Researcher: The target is large ribosomal subunit protein eL18 from unclassified Candidatus Micrarchaeota.

Target sequence: MVKKGPENIQTRKLAANLEATGRKNKSGLWERVASILNKPSRSRCEVNLDRLDKITKEGDTAVVAGKILGNGALTHKLTIAYWKASASALEKIKASGSKAMTLAEMAEKNPKGSKTILVK

Starting minibinder: GEEELKELLQEIKELGEEFYEVSSEIYNEFREKLKENPNMSYDEKFHYFMQLYSVYKYSMIDLAELLEEVEEVEAAQ

Predicted starting complex, target first:
Amino acid sequence: MVKKGPENIQTRKLAANLEATGRKNKSGLWERVASILNKPSRSRCEVNLDRLDKITKEGDTAVVAGKILGNGALTHKLTIAYWKASASALEKIKASGSKAMTLAEMAEKNPKGSKTILVK
Amino acid sequence: GEEELKELLQEIKELGEEFYEVSSEIYNEFREKLKENPNMSYDEKFHYFMQLYSVYKYSMIDLAELLEEVEEVEAAQ
């Protein structure tokens, strides 16, 4: 069976909300995230903490249009929005003093998507 | 083959069911919020309509891709 869209209707519903937010606020970030979430989960990134740490700096806001995995560690504090994260990743994010929130929560707080790093 | 075509047609059926279900959820949320606040702002109403449009757009993209695959399978027969 060839699945063209997300495996879960709640993910398509999330993507619709982010698309609407992006269009209303003229945010390419949220429109891009919505486009990614409208693909099957196999097409989304899976990023380990060590890669996330390498591409970011202290105080950055990272938007992950995918899943965060727990390999490695964060050496600086971040604000991170994600689709999904492993339990070990969430523990390490909290231990580093970083903030973690869902994509929906980030879009509500930052509807323009300003000053973010899109991780894909 | 005939089996590939049956699988593609089943996927098209499932896409239609998903579209109906997601669209219904968004519409029902809109109706419930409108009952709670009959003076809902234009911006909030438009946000709901933009969500419905987004679901329609991506469902049509997925359908178009499936129809291309149906054409490819039929051409190979």

Modeller: All structures and binding changes here are computed predictions, with nothing measured in the lab.

Researcher: What does E21->H, in the binder's first helix, do?

Modeller: It is predicted to be damaging. Histidine rests against target I9 as glutamate did, but binder E18 loses I9, and binder D62 and E65 lose target K4. The contacts at position 21 don't explain the decline.

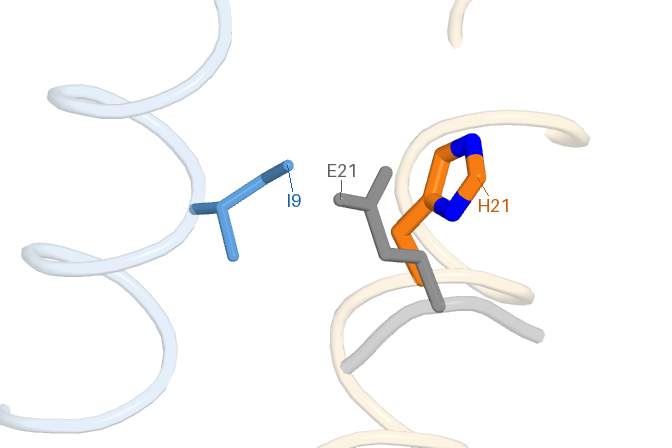
Binder E21->H beside target I9, with the old side chain gray, the new one orange and target residues blue. Each close-up shows one of several predicted models, with close polar atoms joined by dashes; the text follows the consensus of the predictions, so the two can differ.

Researcher: And E7->L/V55->E, one mutation in each helix?

Modeller: Predicted binding is far weaker. Binder E7 only grazes target M1, and V55 grazes target R12 and A16, while the candidate cannot be placed reliably. Burying a charge at 55 could be costly, but the mutations aren't tested separately.

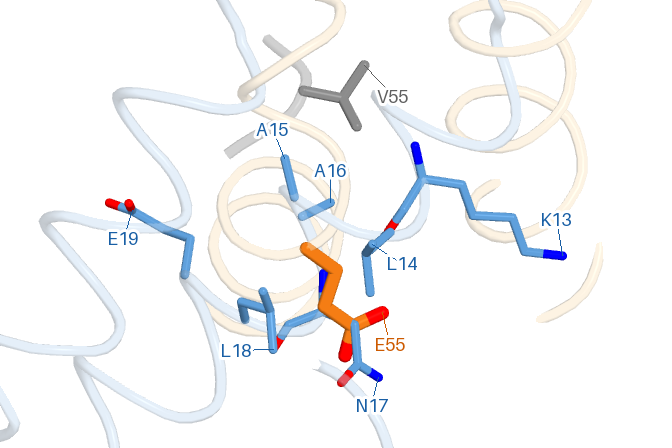
Binder V55->E laid onto the working design's pose, near target K13, A16 and E19.

Researcher: How does Q51->L, in the second helix, fare?

Modeller: The calculation strongly disfavors it. Binder Q51 lies against target A16 and N17, and with leucine the binding position becomes uncertain. Leucine branches closer to the backbone than glutamine, so it may fit this helical surface poorly.

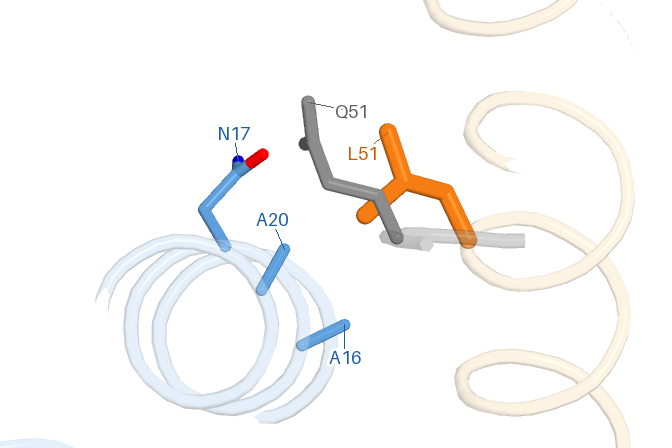
Binder Q51->L with target A16, N17 and A20.

Researcher: What about E69->M, late in the second helix?

Modeller: It comes out behind in the prediction. Binder E69 forms a salt bridge with target K4, whereas methionine merely brushes target M1. Binder E18 also loses its salt bridge to target K3, and E25 its hydrogen bond to target Q10. An acid probably suits this lysine-bearing end of the target better.

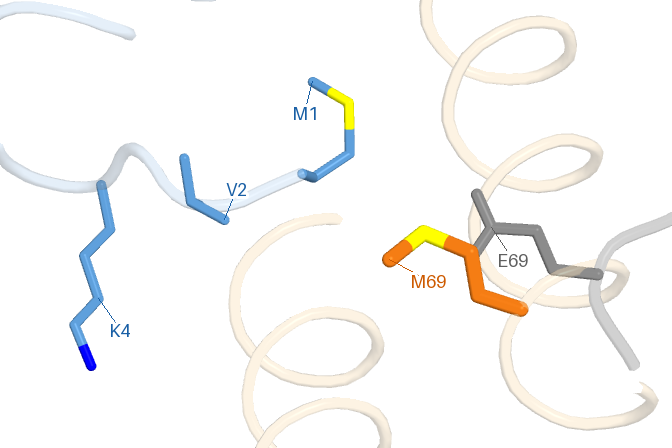
Binder E69->M with target M1, V2 and K4.

Researcher: Suppose the second helix takes S54->V/Y56->S.

Modeller: That is predicted to be very damaging. Binder S54 nestles against target A16 and E19, Y56 makes no consistent target contact, and the candidate has no trustworthy placement. Valine might crowd the interface, or losing tyrosine might unsettle the binder's fold.

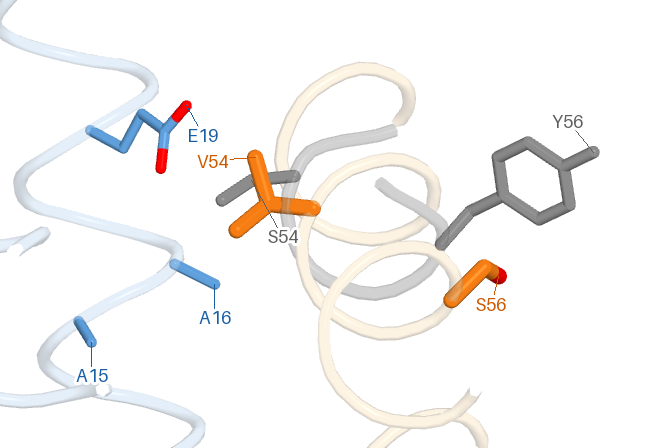
Binder S54->V/Y56->S with target A15, A16 and E19.

Researcher: What happens with I26->H in the first helix?

Modeller: It falls far behind in the prediction. Binder I26 only skims target K13 and A16, yet histidine leaves the arrangement of the complex unresolved. Isoleucine may provide hydrophobic support behind the binding face that a polar ring cannot.

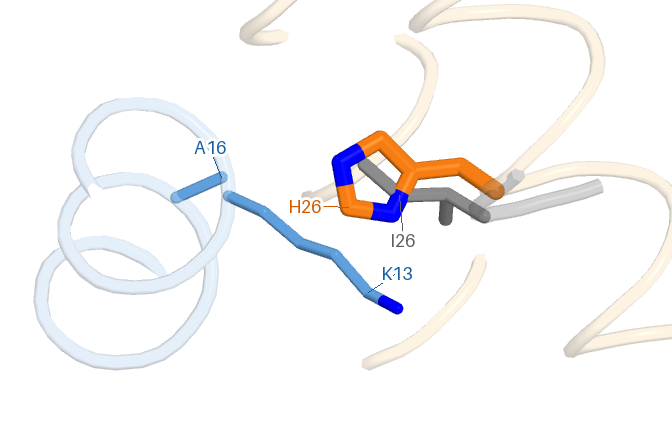
Binder I26->H laid onto the working design's pose, beside target K13 and A16.

Researcher: And E14->M/E29->R, both in the first helix?

Modeller: Predicted binding is much weaker. Binder E14 has no regular partner, but E29 makes a salt bridge with target K13. No dependable structure emerges for the complex. Arginine facing lysine could be repulsive, though removing E14 may also matter.

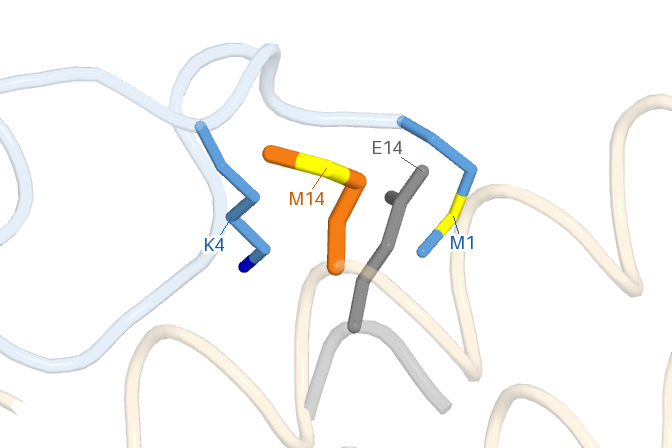
Binder E14->M with target M1 and K4.

Researcher: What about the neighbors E14->Q/L15->F?

Modeller: This pair is heavily disfavored by the calculation. Binder E14 has no lasting hold on the target and L15 just reaches target R12, while the candidate's docking is uncertain. Those sparse contacts don't explain so large a loss.

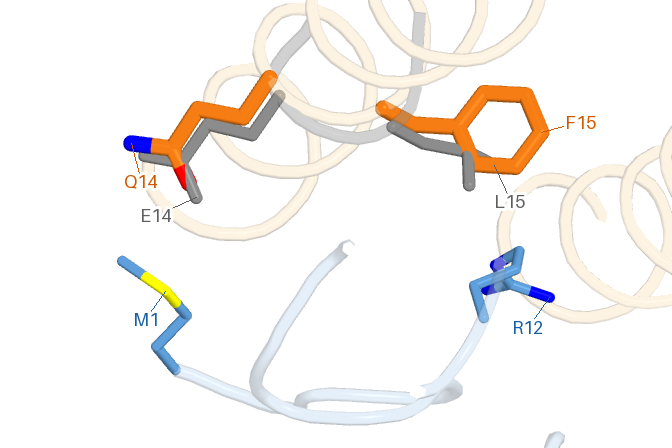
Binder E14->Q/L15->F laid onto the working design's pose, with target M1 and R12.

Researcher: How does Y58->R, in the second helix, compare?

Modeller: It is predicted to be damaging. Arginine keeps tyrosine's contact with target N38, but binder D62 loses its salt bridge to target R12, despite some new contacts from the first helix. An added positive charge near R12 may disturb that pairing.

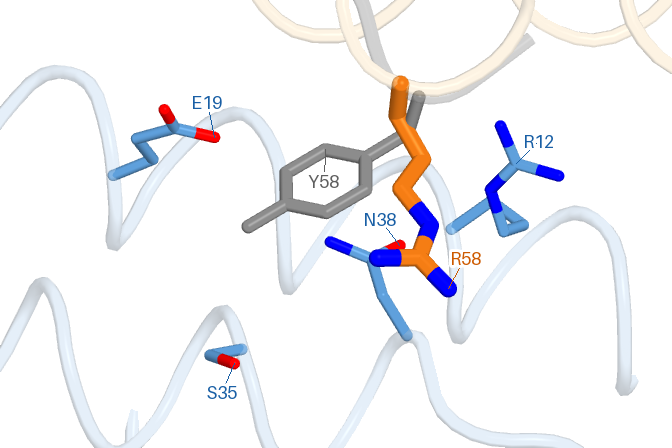
Binder Y58->R with target R12, E19, S35 and N38.

Researcher: What if we combine E29->D/V55->I?

Modeller: The candidate comes out far behind in the prediction. Binder D29 keeps the salt bridge to target K13, and I55 presses more fully against target R12 and A16. However, binder V22 loses K13, E25 its hydrogen bond to target Q10, and E18 its salt bridge to target K3. The shorter acid or the bulkier isoleucine may shift the first helix.

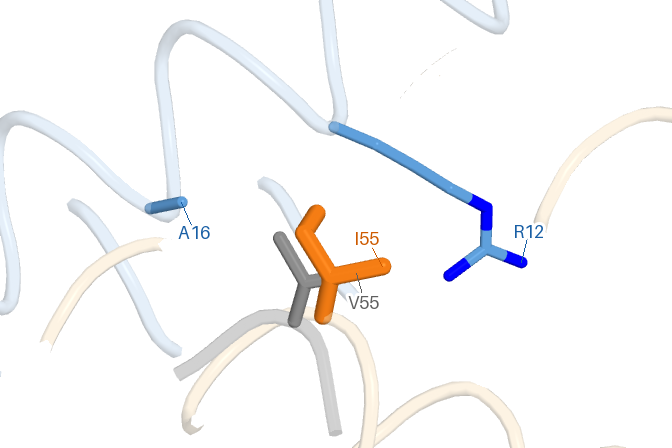
Binder V55->I with target R12 and A16.

Researcher: And L66->K in the second helix?

Modeller: It is predicted to be tolerated, with no clear gain, so the working design stays. Binder L66 touches target K4, while lysine finds no stable partner. Binder E18 trades target K3 and I9 for N8 and closer contact with R12. The leucine contact seems dispensable.

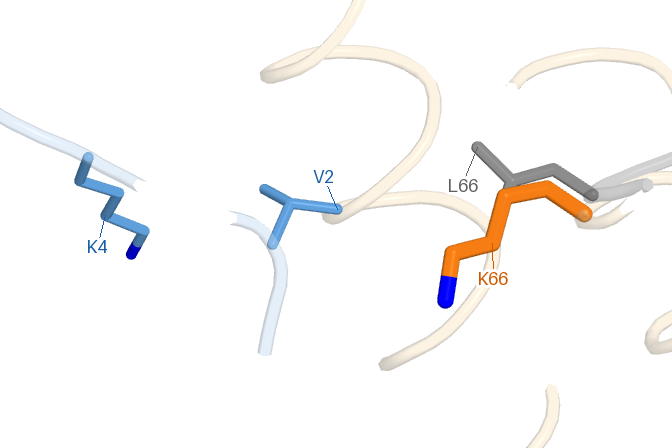
Binder L66->K with target V2 and K4.

Researcher: What does D43->E, early in the second helix, do?

Modeller: Predicted binding is weaker. Either acid only just reaches target K24, so the extra length buys no salt bridge. Contacts elsewhere shift much as they do with L66->K, and so don't account for the loss.

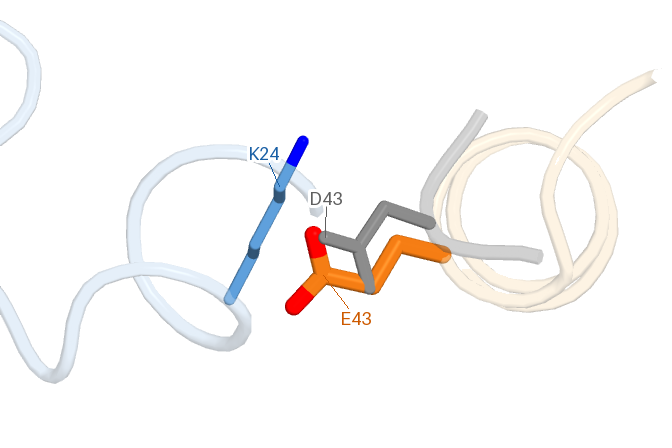
Binder D43->E with target K24.

Researcher: What about H47->F, in that same helix?

Modeller: It is predicted to be advantageous and joins the working design. Binder H47 lies against target A20 and hydrogen-bonds to T21. Phenylalanine gives up that bond but keeps A20, suggesting that a nonpolar ring covering alanine's methyl group is worth more here. Binder E18 also shifts toward target N8 and R12, as it does in candidates that gain nothing.

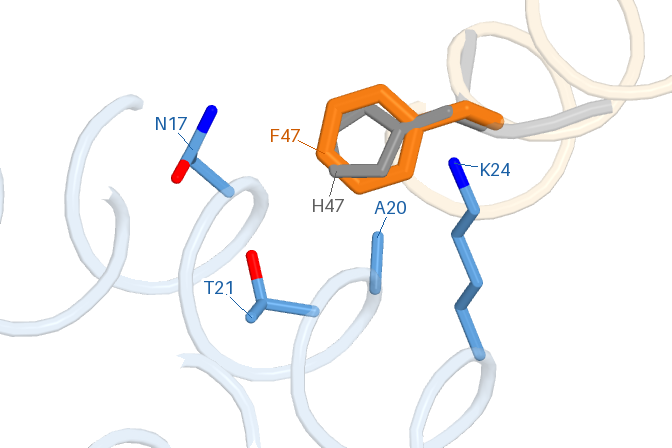
Binder H47->F with target N17, A20, T21 and K24.

Researcher: With F47 in place, how does R31->I/Q51->M fare?

Modeller: The calculation favors it, and both mutations enter the working design. Binder position 31, in the first helix, stays free of the target with either residue. Binder M51 lies against target A16 and N17 as glutamine does. Its flexible, unbranched chain may offer nonpolar contact in a shape leucine cannot. But Q51->L is assessed without F47, and I31 could help the fold, so methionine cannot take sole credit.

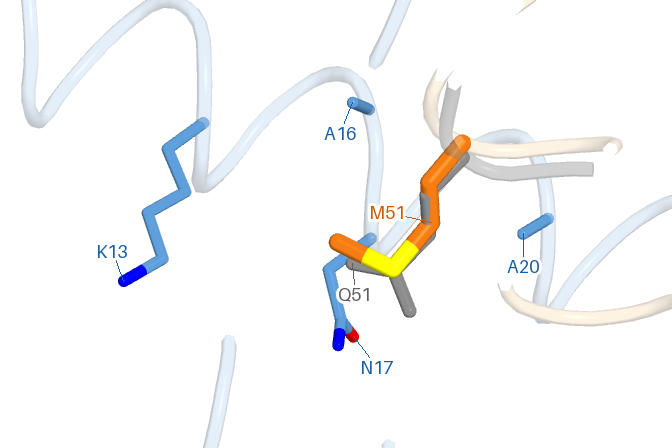
Binder Q51->M with target K13, A16, N17 and A20.

Researcher: And E21->Q in the first helix?

Modeller: Predicted binding is about the same, so the working design keeps E21. Glutamine meets target I9 just as glutamate does. Given the histidine result, a flexible chain of this shape may matter more than its charge.

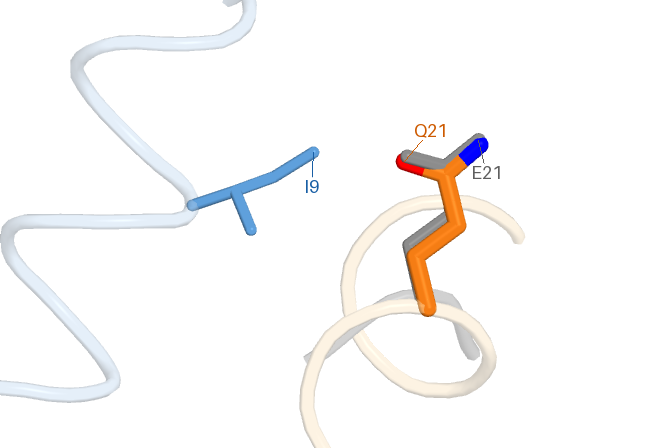
Binder E21->Q with target I9.

Researcher: What about V70->I, late in the second helix?

Modeller: It is neutral in the prediction and isn't carried forward. Neither side chain engages the target consistently, so the added carbon probably has little to act on.

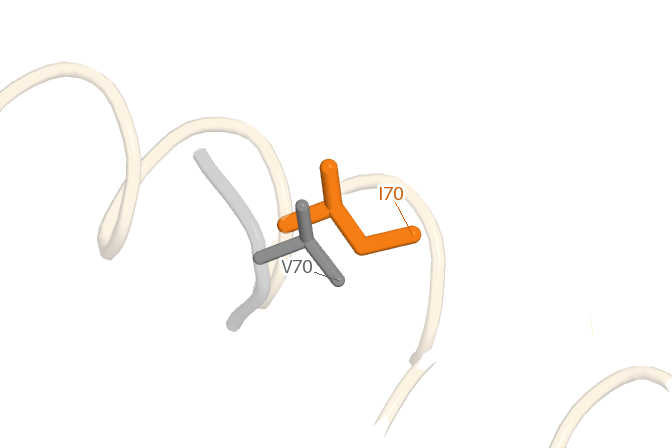
Binder V70->I, with no target residue close enough to draw.

Researcher: Which design is best overall?

Modeller: The one carrying R31->I/H47->F/Q51->M. It comes out ahead of the start in the prediction, with a confidently modelled interface.

Final sequence: GEEELKELLQEIKELGEEFYEVSSEIYNEFIEKLKENPNMSYDEKFFYFMMLYSVYKYSMIDLAELLEEVEEVEAAQ

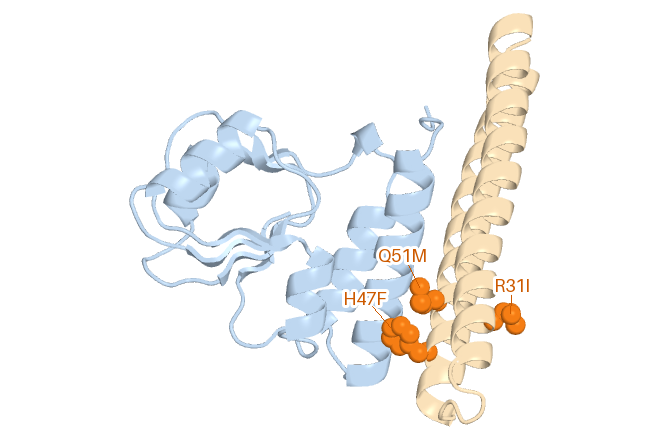
The whole final complex, with the target pale blue, the binder pale orange and side chains that differ from the start as orange spheres.

Researcher: So what does this target want from a binder?

Modeller: The predictions favor acids facing its basic residues, alongside nonpolar cover for its helical alanines. In the final model, binder E14 pairs with target K4, E18 and D62 with R12, and E25 and E29 with K13. Binder E25 also hydrogen-bonds to target Q10, while V22 and a flexible glutamate or glutamine at 21 meet target I9.

On the second helix, the favored combination is aromatic F47 over target A20 and T21, M50 against A20 and R23, and pliable M51 against A16 and N17. Small binder S54 fits beside target A16 and hydrogen-bonds to E19, which also pairs with binder K57. Binder V55 meets target R12, and Y58 meets N38.

The calculations argue against histidine at binder 21 or 26, glutamate at 43, leucine at 51, arginine at 58 and methionine at 69. They also suggest caution at 14, 15, 29, 54 and 55, although those positions change only in paired mutations. Binder positions 66 and 70 tolerate the substitutions tried, without predicted benefit.